Substitutions in a nanobody designed against Synechocystis glutaminase

The target was glutaminase (glsA) from Synechocystis sp., an enzyme that hydrolyzes glutamine to glutamate. The site comprised an exposed helix and its neighboring loops. All structures and binding effects were predicted by computation, and none was measured.

Target sequence: MGIGVNSDPKVVHHQSIPKPNAMAIANYRAITTKQWQTWVEAARLQALNGKLPQYIPQLSLVDPGNFALDIGDQNGIIYEAGDTDLTFSLMSVVKPFLWLYILHHRGWQWAEQKVGDRPSHLPFNSVEQLEQDGGYPRNTMVNSGAICLAGHIPGATIEQRCENFLTWLNHTAQCQLWLDQELLASVHSLPNPRNLAIAHLLAAKGYVEDATLALETYNQLCCLSGCLKDLFKLGLMLQCPQPPLQPDTTARVKATMAKAGLYEMSEAFFRRTGFICKSGVSGLILACLPAPSPTIFACYSPPLNEEGNPVAPLALLEFLAEFTSRN

Starting nanobody (VHH) sequence: EVQLVESGGGLVQPGGSLRLSCAASGFTFSSYGMAWYRQAPGKGRELVAGIYSGGSTSYADSVKGRFTISRDNAKNTLYLQMNSLRPEDTAVYYCATSTWRGDTYTLYWGQGTLVTVSS

Predicted structure:
Amino acid sequence: MGIGVNSDPKVVHHQSIPKPNAMAIANYRAITTKQWQTWVEAARLQALNGKLPQYIPQLSLVDPGNFALDIGDQNGIIYEAGDTDLTFSLMSVVKPFLWLYILHHRGWQWAEQKVGDRPSHLPFNSVEQLEQDGGYPRNTMVNSGAICLAGHIPGATIEQRCENFLTWLNHTAQCQLWLDQELLASVHSLPNPRNLAIAHLLAAKGYVEDATLALETYNQLCCLSGCLKDLFKLGLMLQCPQPPLQPDTTARVKATMAKAGLYEMSEAFFRRTGFICKSGVSGLILACLPAPSPTIFACYSPPLNEEGNPVAPLALLEFLAEFTSRN
Amino acid sequence: EVQLVESGGGLVQPGGSLRLSCAASGFTFSSYGMAWYRQAPGKGRELVAGIYSGGSTSYADSVKGRFTISRDNAKNTLYLQMNSLRPEDTAVYYCATSTWRGDTYTLYWGQGTLVTVSS
Repeated sequence: MGIGVNSDPKVVHHQSIPKPNAMAIANYRAITTKQWQTWVEAARLQALNGKLPQYIPQLSLVDPGNFALDIGDQNGIIYEAGDTDLTFSLMSVVKPFLWLYILHHRGWQWAEQKVGDRPSHLPFNSVEQLEQDGGYPRNTMVNSGAICLAGHIPGATIEQRCENFLTWLNHTAQCQLWLDQELLASVHSLPNPRNLAIAHLLAAKGYVEDATLALETYNQLCCLSGCLKDLFKLGLMLQCPQPPLQPDTTARVKATMAKAGLYEMSEAFFRRTGFICKSGVSGLILACLPAPSPTIFACYSPPLNEEGNPVAPLALLEFLAEFTSRN
Repeated sequence: EVQLVESGGGLVQPGGSLRLSCAASGFTFSSYGMAWYRQAPGKGRELVAGIYSGGSTSYADSVKGRFTISRDNAKNTLYLQMNSLRPEDTAVYYCATSTWRGDTYTLYWGQGTLVTVSS
């Protein structure tokens, strides 16, 4: 919401998250097990038409039928399906938590000098968007913003920078994430000229000190891995921050996710559903759902659509949105 | 009209083999992934095997190494080769797909074929 003070300048508590158009109050605990099973079955059938990413060899080799789902709140799991012991990398799902880390440790006034908070008009990995903006990244959900922030994690080495972030995240969210060295080797096995160009442009424009340090730290953060329980706890941290995390900090992260967390469909999807999402190319969607109790949706299914969003998790969110609007 | 018609079910002894077929019509078969599901009496329907539109496959843990999903795009037919059958494999087997029409995926299920594994 905004902040209103007087008639000329209006100061109300600022709304950092765009409002959805029309939204029903959901009672996810009222959804029956049979209804959940029907939706999961339908979503997984839709996923048969998705594809694994080919540009990271380790991700192209996973079992496309892998599936895990948790939906719940601070009082526990509402519904669970699939194999919750499966492990996966965060990939782009790490970006909200990198933004949270930087906001928490550096503050918003410092951070806004390094990255913006606006949607990108070009693809998430666009060098052209970054060039048009003079090296100032549009937001932290695109590669330019995430690489920029990775370049500002403290540490004497790339490994120490990754360890500093990982240790903080595990402690703060009560997770057991780890750096997957085999996945990191797979990421290194293919050239990524767009990310390399982004890192060099950021350094040339003074947004990072060292292009190689920024890019390699970013690559390591994308290879942080866990299981569904870890993903759910990450969502719970965003929805139910505990001291020393400030609620305003997690609200800023969620506002960016609403604008940019699902590539080009982000704002329209949030406006229609009220769901605040981040997808990752390993097959993840983490979502904050509107409800009387802060609710988390965490889902893993590897097959992706053409935009790079996981097919089955997105289908499940569409079913939930449709169900809540009717009831 | 999309139609899926399963065949090849029957009674077989433990350790035996069966091959299920699913004749598909009414859609561009080669463009869509396909799956086999099964439902044992008193149980929910479960995914057995999937073949994805890109050609990759997946299997339930309970059938890995014993079952093989395959397709013949020239014949618009999906197959499930079932070897080393166990009494626990007794179920009605369904083939299924999801096709895109406009902005909507639509689910299609066959009528099922019964597999009984018993001495």

Residues were numbered sequentially along each chain, without an antibody scheme. In the starting model, binder Tyr37, Ala96, Ser98, Leu107 and Trp109 surrounded target Leu45, while binder Ala35 and Tyr52 lay against target Leu48. Each variant was compared with its parent, the best design up to that point.

(1) Our model estimated that S31N/M34Y left binding essentially unchanged. Before and after substitution, these CDR1 positions only grazed target Asn49 and Leu48, respectively, which may explain their tolerance. Binder Trp100 gained contact with target Asn49, but the parent was kept.

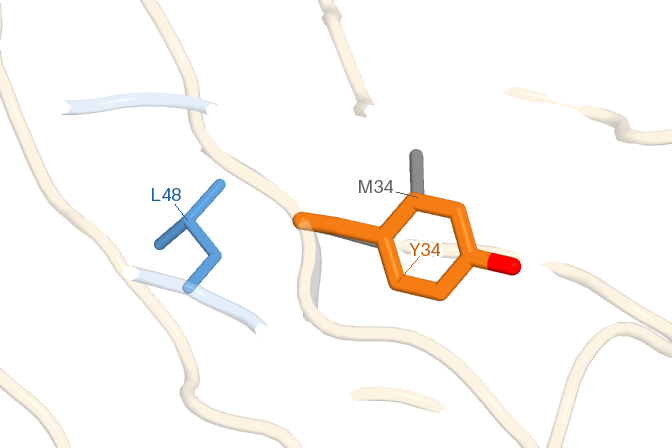
M34Y near target Leu48, with the old side chain in gray, the new one in orange and the target in blue. Throughout, dashed lines are the polar contacts of just the one model drawn; the description keeps to bonds found in a majority of the models.

(2) G50Q/W100R/R101T was flagged for a possible affinity loss. In CDR2, Gln50 rested against target Leu48, which glycine had scarcely reached, while the two CDR3 positions made little or no contact. Binder Ala35, Tyr37 and Tyr52 lost their packing against target Leu48, Leu45 and Ala47, respectively, and binder Arg45 approached the like-charged target Lys34. These shifts may have outweighed the new contact, and the variant was dropped.

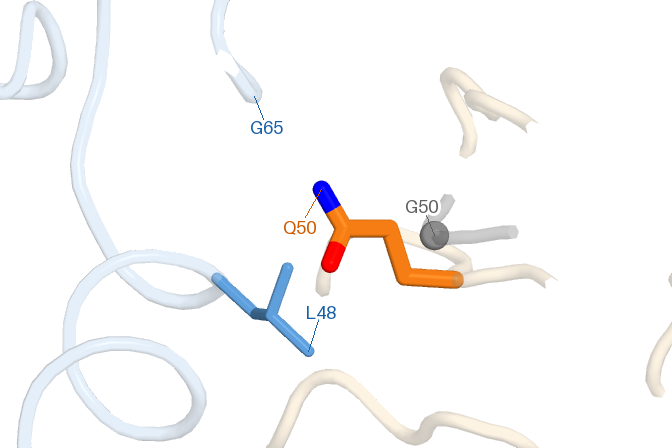
G50Q with target Leu48 and Gly65.

(3) Modelling of Y105W/L107Q suggested better binding to the target. In CDR3, Trp105 preserved the tyrosine's packing against target Gln46 and Asn49 and added a hydrogen bond to Gln46. Gln107 still met target Leu45 but lost the leucine's contact with Ala42. An indole offers polar amides both a broad face and a hydrogen-bond donor, a plausible source of the gain, although neither substitution was tested alone. This variant became the parent.

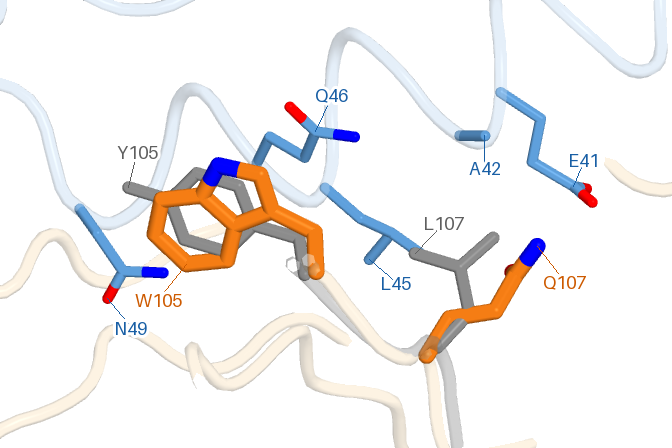
Y105W/L107Q with target Ala42, Leu45, Gln46 and Asn49.

(4) For Y32H/G33Y/S53T, the predicted outcome was a large loss of affinity. In the parent, CDR1 Tyr32 lay against target Asn49, and the backbones of binder Gly33 and Ser53 hydrogen-bonded to target Asn49 and Leu48, respectively. The variant could not be placed reliably, so its contacts were unknown. A ring in place of glycine may have prevented this close approach, but the other substitutions could also have contributed. None was retained.

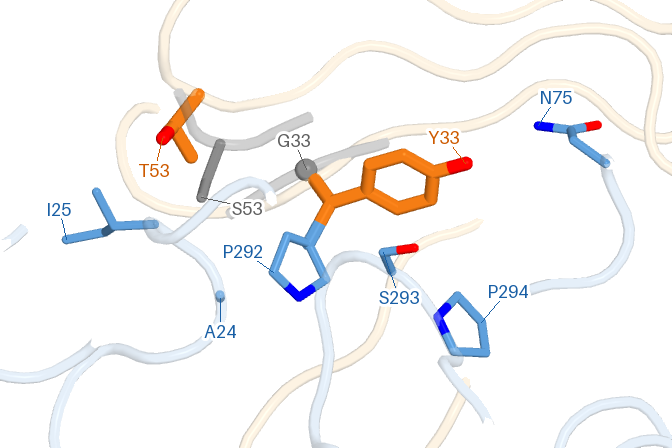
G33Y/S53T, with the parent superimposed on the variant's pose, near target Ala24, Ile25, Asn75 and Pro292 to Pro294.

(5) Computationally, the binder carrying G50V/Y52F/S56M/T57Q/A96W bound far less favorably than the parent, and no dependable pose emerged. In the parent, CDR2 Tyr52 contacted target Ala47, Leu48, Pro64 and Pro303 and hydrogen-bonded to the backbone of Pro64 and Gly65. Phenylalanine lacks the hydroxyl for such bonds, and tryptophan may have overfilled the space where binder Ala96 met target Leu45. The other three positions had made only marginal contact. The cause was not isolated, and the parent stood.

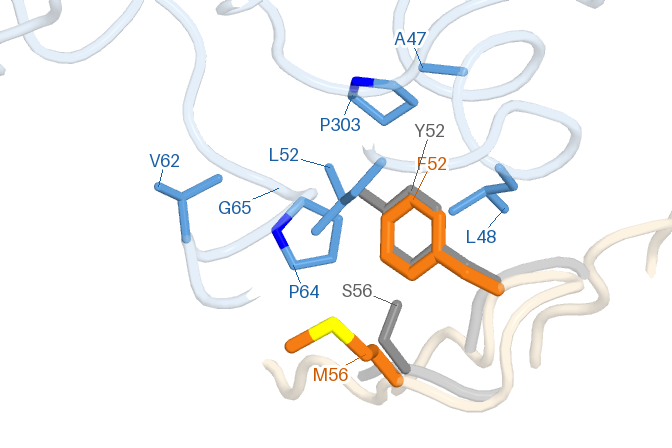
Y52F/S56M with target Ala47, Leu48, Pro64, Gly65 and Pro303.

(6) Our model estimated that G50M/W100R/R101Y/D103S/T104E slightly boosted binding. Binder Met50 brought a flexible, nonpolar side chain against target Leu48, and binder Ser58 gained a hydrogen bond to target Asp63. In exchange, binder Ala35 and Tyr37 lost their packing against the two target leucines. The four CDR3 positions made no lasting contact before or after, so their contribution was unclear. All five substitutions were carried forward.

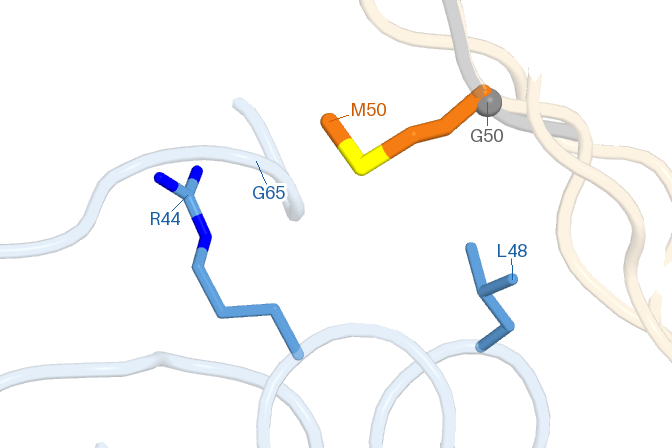
G50M with target Arg44, Leu48 and Gly65.

(7) A35L/M50H/I51L/S53L was flagged for a large predicted affinity loss. Binder Leu35 pressed against target Leu45 and Leu48, which alanine had only brushed. Binder positions 50, 51 and 53 kept their contacts with Leu48, and Leu53 also met target Asn49. However, binder Ala96 and Trp109 lost packing against target Leu45 and Glu41, respectively, and binder Ser98 lost its backbone hydrogen bond to Asn49. The added bulk may have unseated the helix, and the variant was discarded.

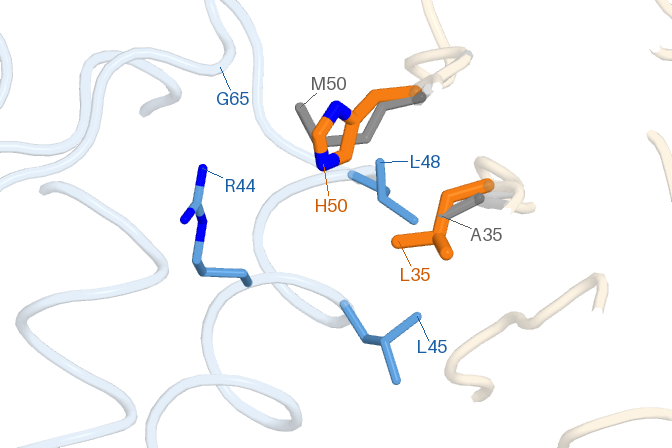
A35L/M50H with target Arg44, Leu45, Leu48 and Gly65.

(8) Modelling of M50E/D61R/Y101T suggested roughly unchanged binding. Binder Glu50 maintained contact with target Leu48, and position 101 stayed out of the interface. In the framework, Arg61 formed a salt bridge with target Asp83, where aspartate had made no stable contact. Loss of the hydrogen bond from binder Ser98 to target Asn49 may have offset this pairing. The parent was kept.

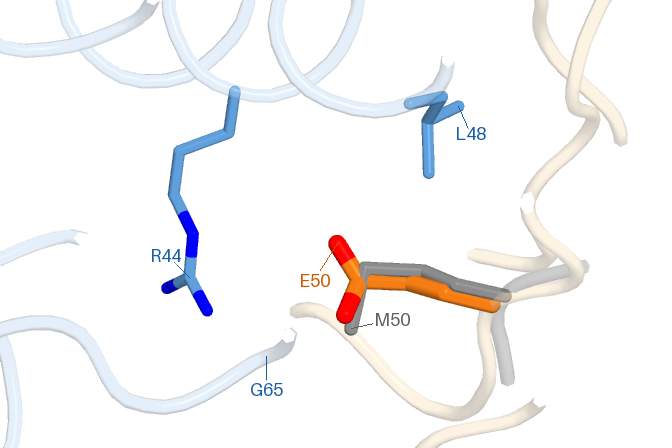
M50E with target Arg44, Leu48 and Gly65.

(9) For A35S/M50Q/Y101T, the predicted outcome was no appreciable change in affinity. Binder Ser35, like alanine, skimmed the target leucines, Gln50 took over the contact with target Leu48, and Thr101 remained free. Hydrogen bonds from binder Tyr52 to target Gly65 and from binder Ser98 to target Asn49 disappeared, and binder Asp61 neared target Asp83. These changes carried no evident cost, and the parent was retained.

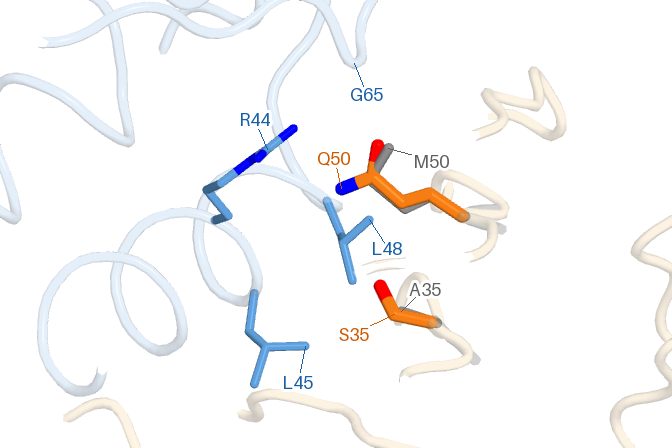
A35S/M50Q with target Arg44, Leu45, Leu48 and Gly65.

(10) Computationally, the binder carrying A35T/M50Q/Y101T bound comparably to the parent and did not replace it. Binder Thr35 touched the target leucines only lightly, Gln50 met target Leu48 as methionine had, and no other contact changed. Threonine was apparently still small enough for position 35.

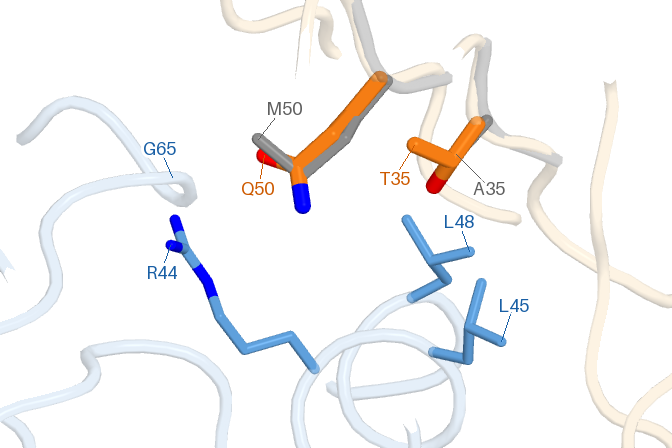
A35T/M50Q with target Arg44, Leu45, Leu48 and Gly65.

(11) Our model estimated that M50A/Y101T made little difference to binding. Binder Ala50 largely gave up contact with target Leu48, but binder Ala35 and Tyr37 regained the two leucines, suggesting alternative ways to cover this patch. Binder Tyr32 gained contact with target Asn49, while hydrogen bonds to target Gly65 and Asp63 were lost. Binder Thr101 again found no partner, and the parent stood.

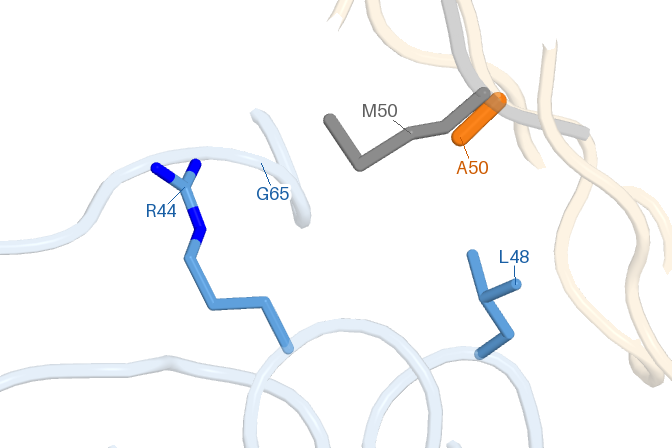
M50A with target Arg44, Leu48 and Gly65.

(12) M50Q/G54E/D61K/Y101T was flagged for a possible slight affinity gain. Binder Gln50 preserved packing against target Leu48, Lys61 formed a salt bridge with target Asp83, and positions 54 and 101 stayed clear of the target. The complementary charge may have helped, but arginine had formed the same bridge in variant 8 without a net gain, so the contacts did not fully explain the result. This variant became the parent.

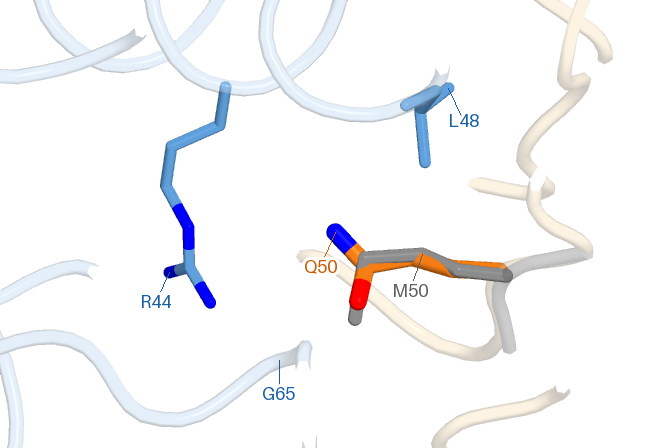
M50Q with target Arg44, Leu48 and Gly65.

(13) Modelling of A35I suggested poorer binding to the target. Binder Ile35 engaged target Leu45 and Leu48 more closely than alanine had, and binder Ser98 lost contact with target Gln46. New contacts from binder Ser53 to target Asn49 and from binder Trp105 to target Lys10 and Val11 did not compensate. This single substitution supported the inference from variant 7 that position 35 had little spare room. It was not adopted.

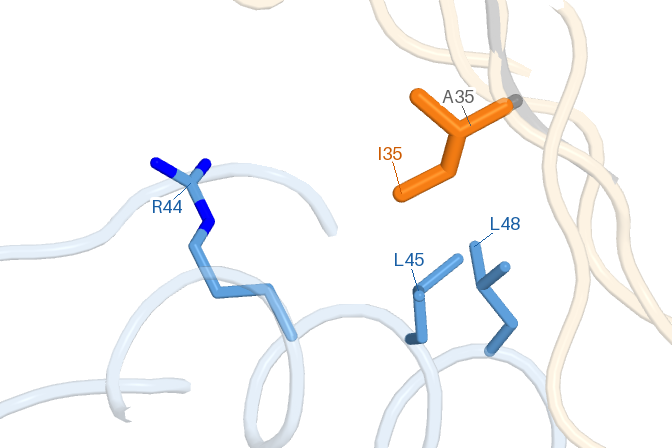
A35I, with the parent superimposed on the variant's pose, beside target Arg44, Leu45 and Leu48.

(14) For E104T, the predicted outcome was essentially no change in affinity. Neither side chain at this CDR3 position made lasting contact with the target, consistent with an exposed location. Binder Gln107 gained packing against target Leu45, but the parent was kept.

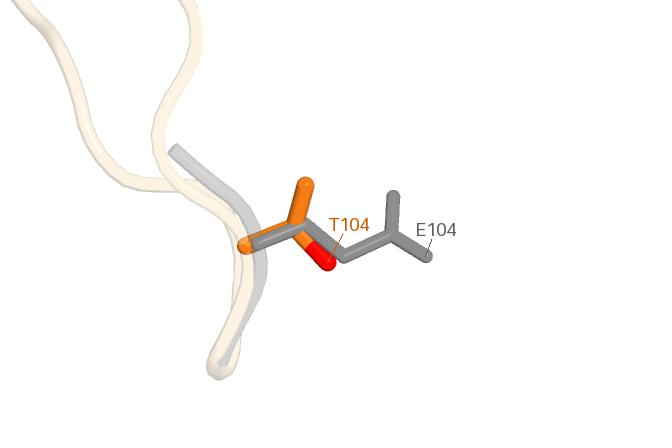
E104T, with no target residue near enough to be drawn.

Variant 12 was the best design overall and was predicted to bind far better than the starting nanobody. It carried G50Q/G54E/D61K/W100R/R101T/D103S/T104E/Y105W/L107Q, accumulated through variants 3, 6 and 12. These included all three substitutions of the unfavorable variant 2, suggesting that their effect depended on the surrounding sequence.

Final sequence: EVQLVESGGGLVQPGGSLRLSCAASGFTFSSYGMAWYRQAPGKGRELVAQIYSEGSTSYAKSVKGRFTISRDNAKNTLYLQMNSLRPEDTAVYYCATSTRTGSEWTQYWGQGTLVTVSS

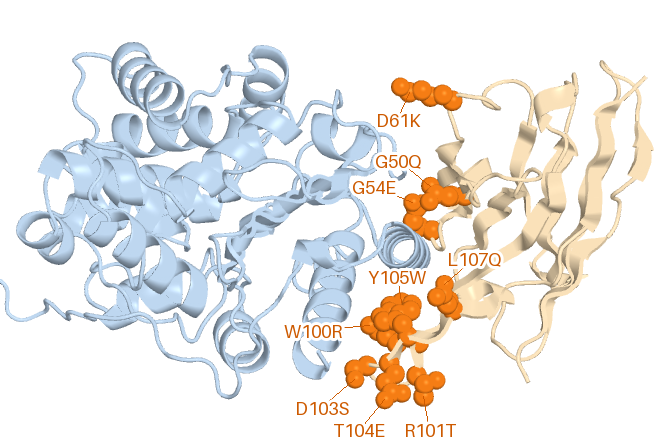
The final complex, with the target in pale blue, the binder in pale orange and side chains that differ from the start as orange spheres.

Overall, the predictions favored a binder that enclosed target Leu45 and Leu48 without crowding them. This meant a small residue at binder position 35 (alanine, serine or threonine), with Ala96, Ser98 and Trp109 retained around Leu45. Binder position 50 was permissive, accepting methionine, glutamine, glutamate or alanine in suitable backgrounds.

Around this core, the favored design kept binder Gly33 and Ser53 for backbone hydrogen bonds, Tyr52 against the target's Pro64 loop and Arg45 opposite target Glu41. It added binder Trp105, together with Gln107, along the helix and, with less certain benefit, Lys61 opposite target Asp83. The predictions argued against large aliphatic side chains at binder position 35, and against combinations that enlarged Gly33 or Ala96 or removed the Tyr52 hydroxyl.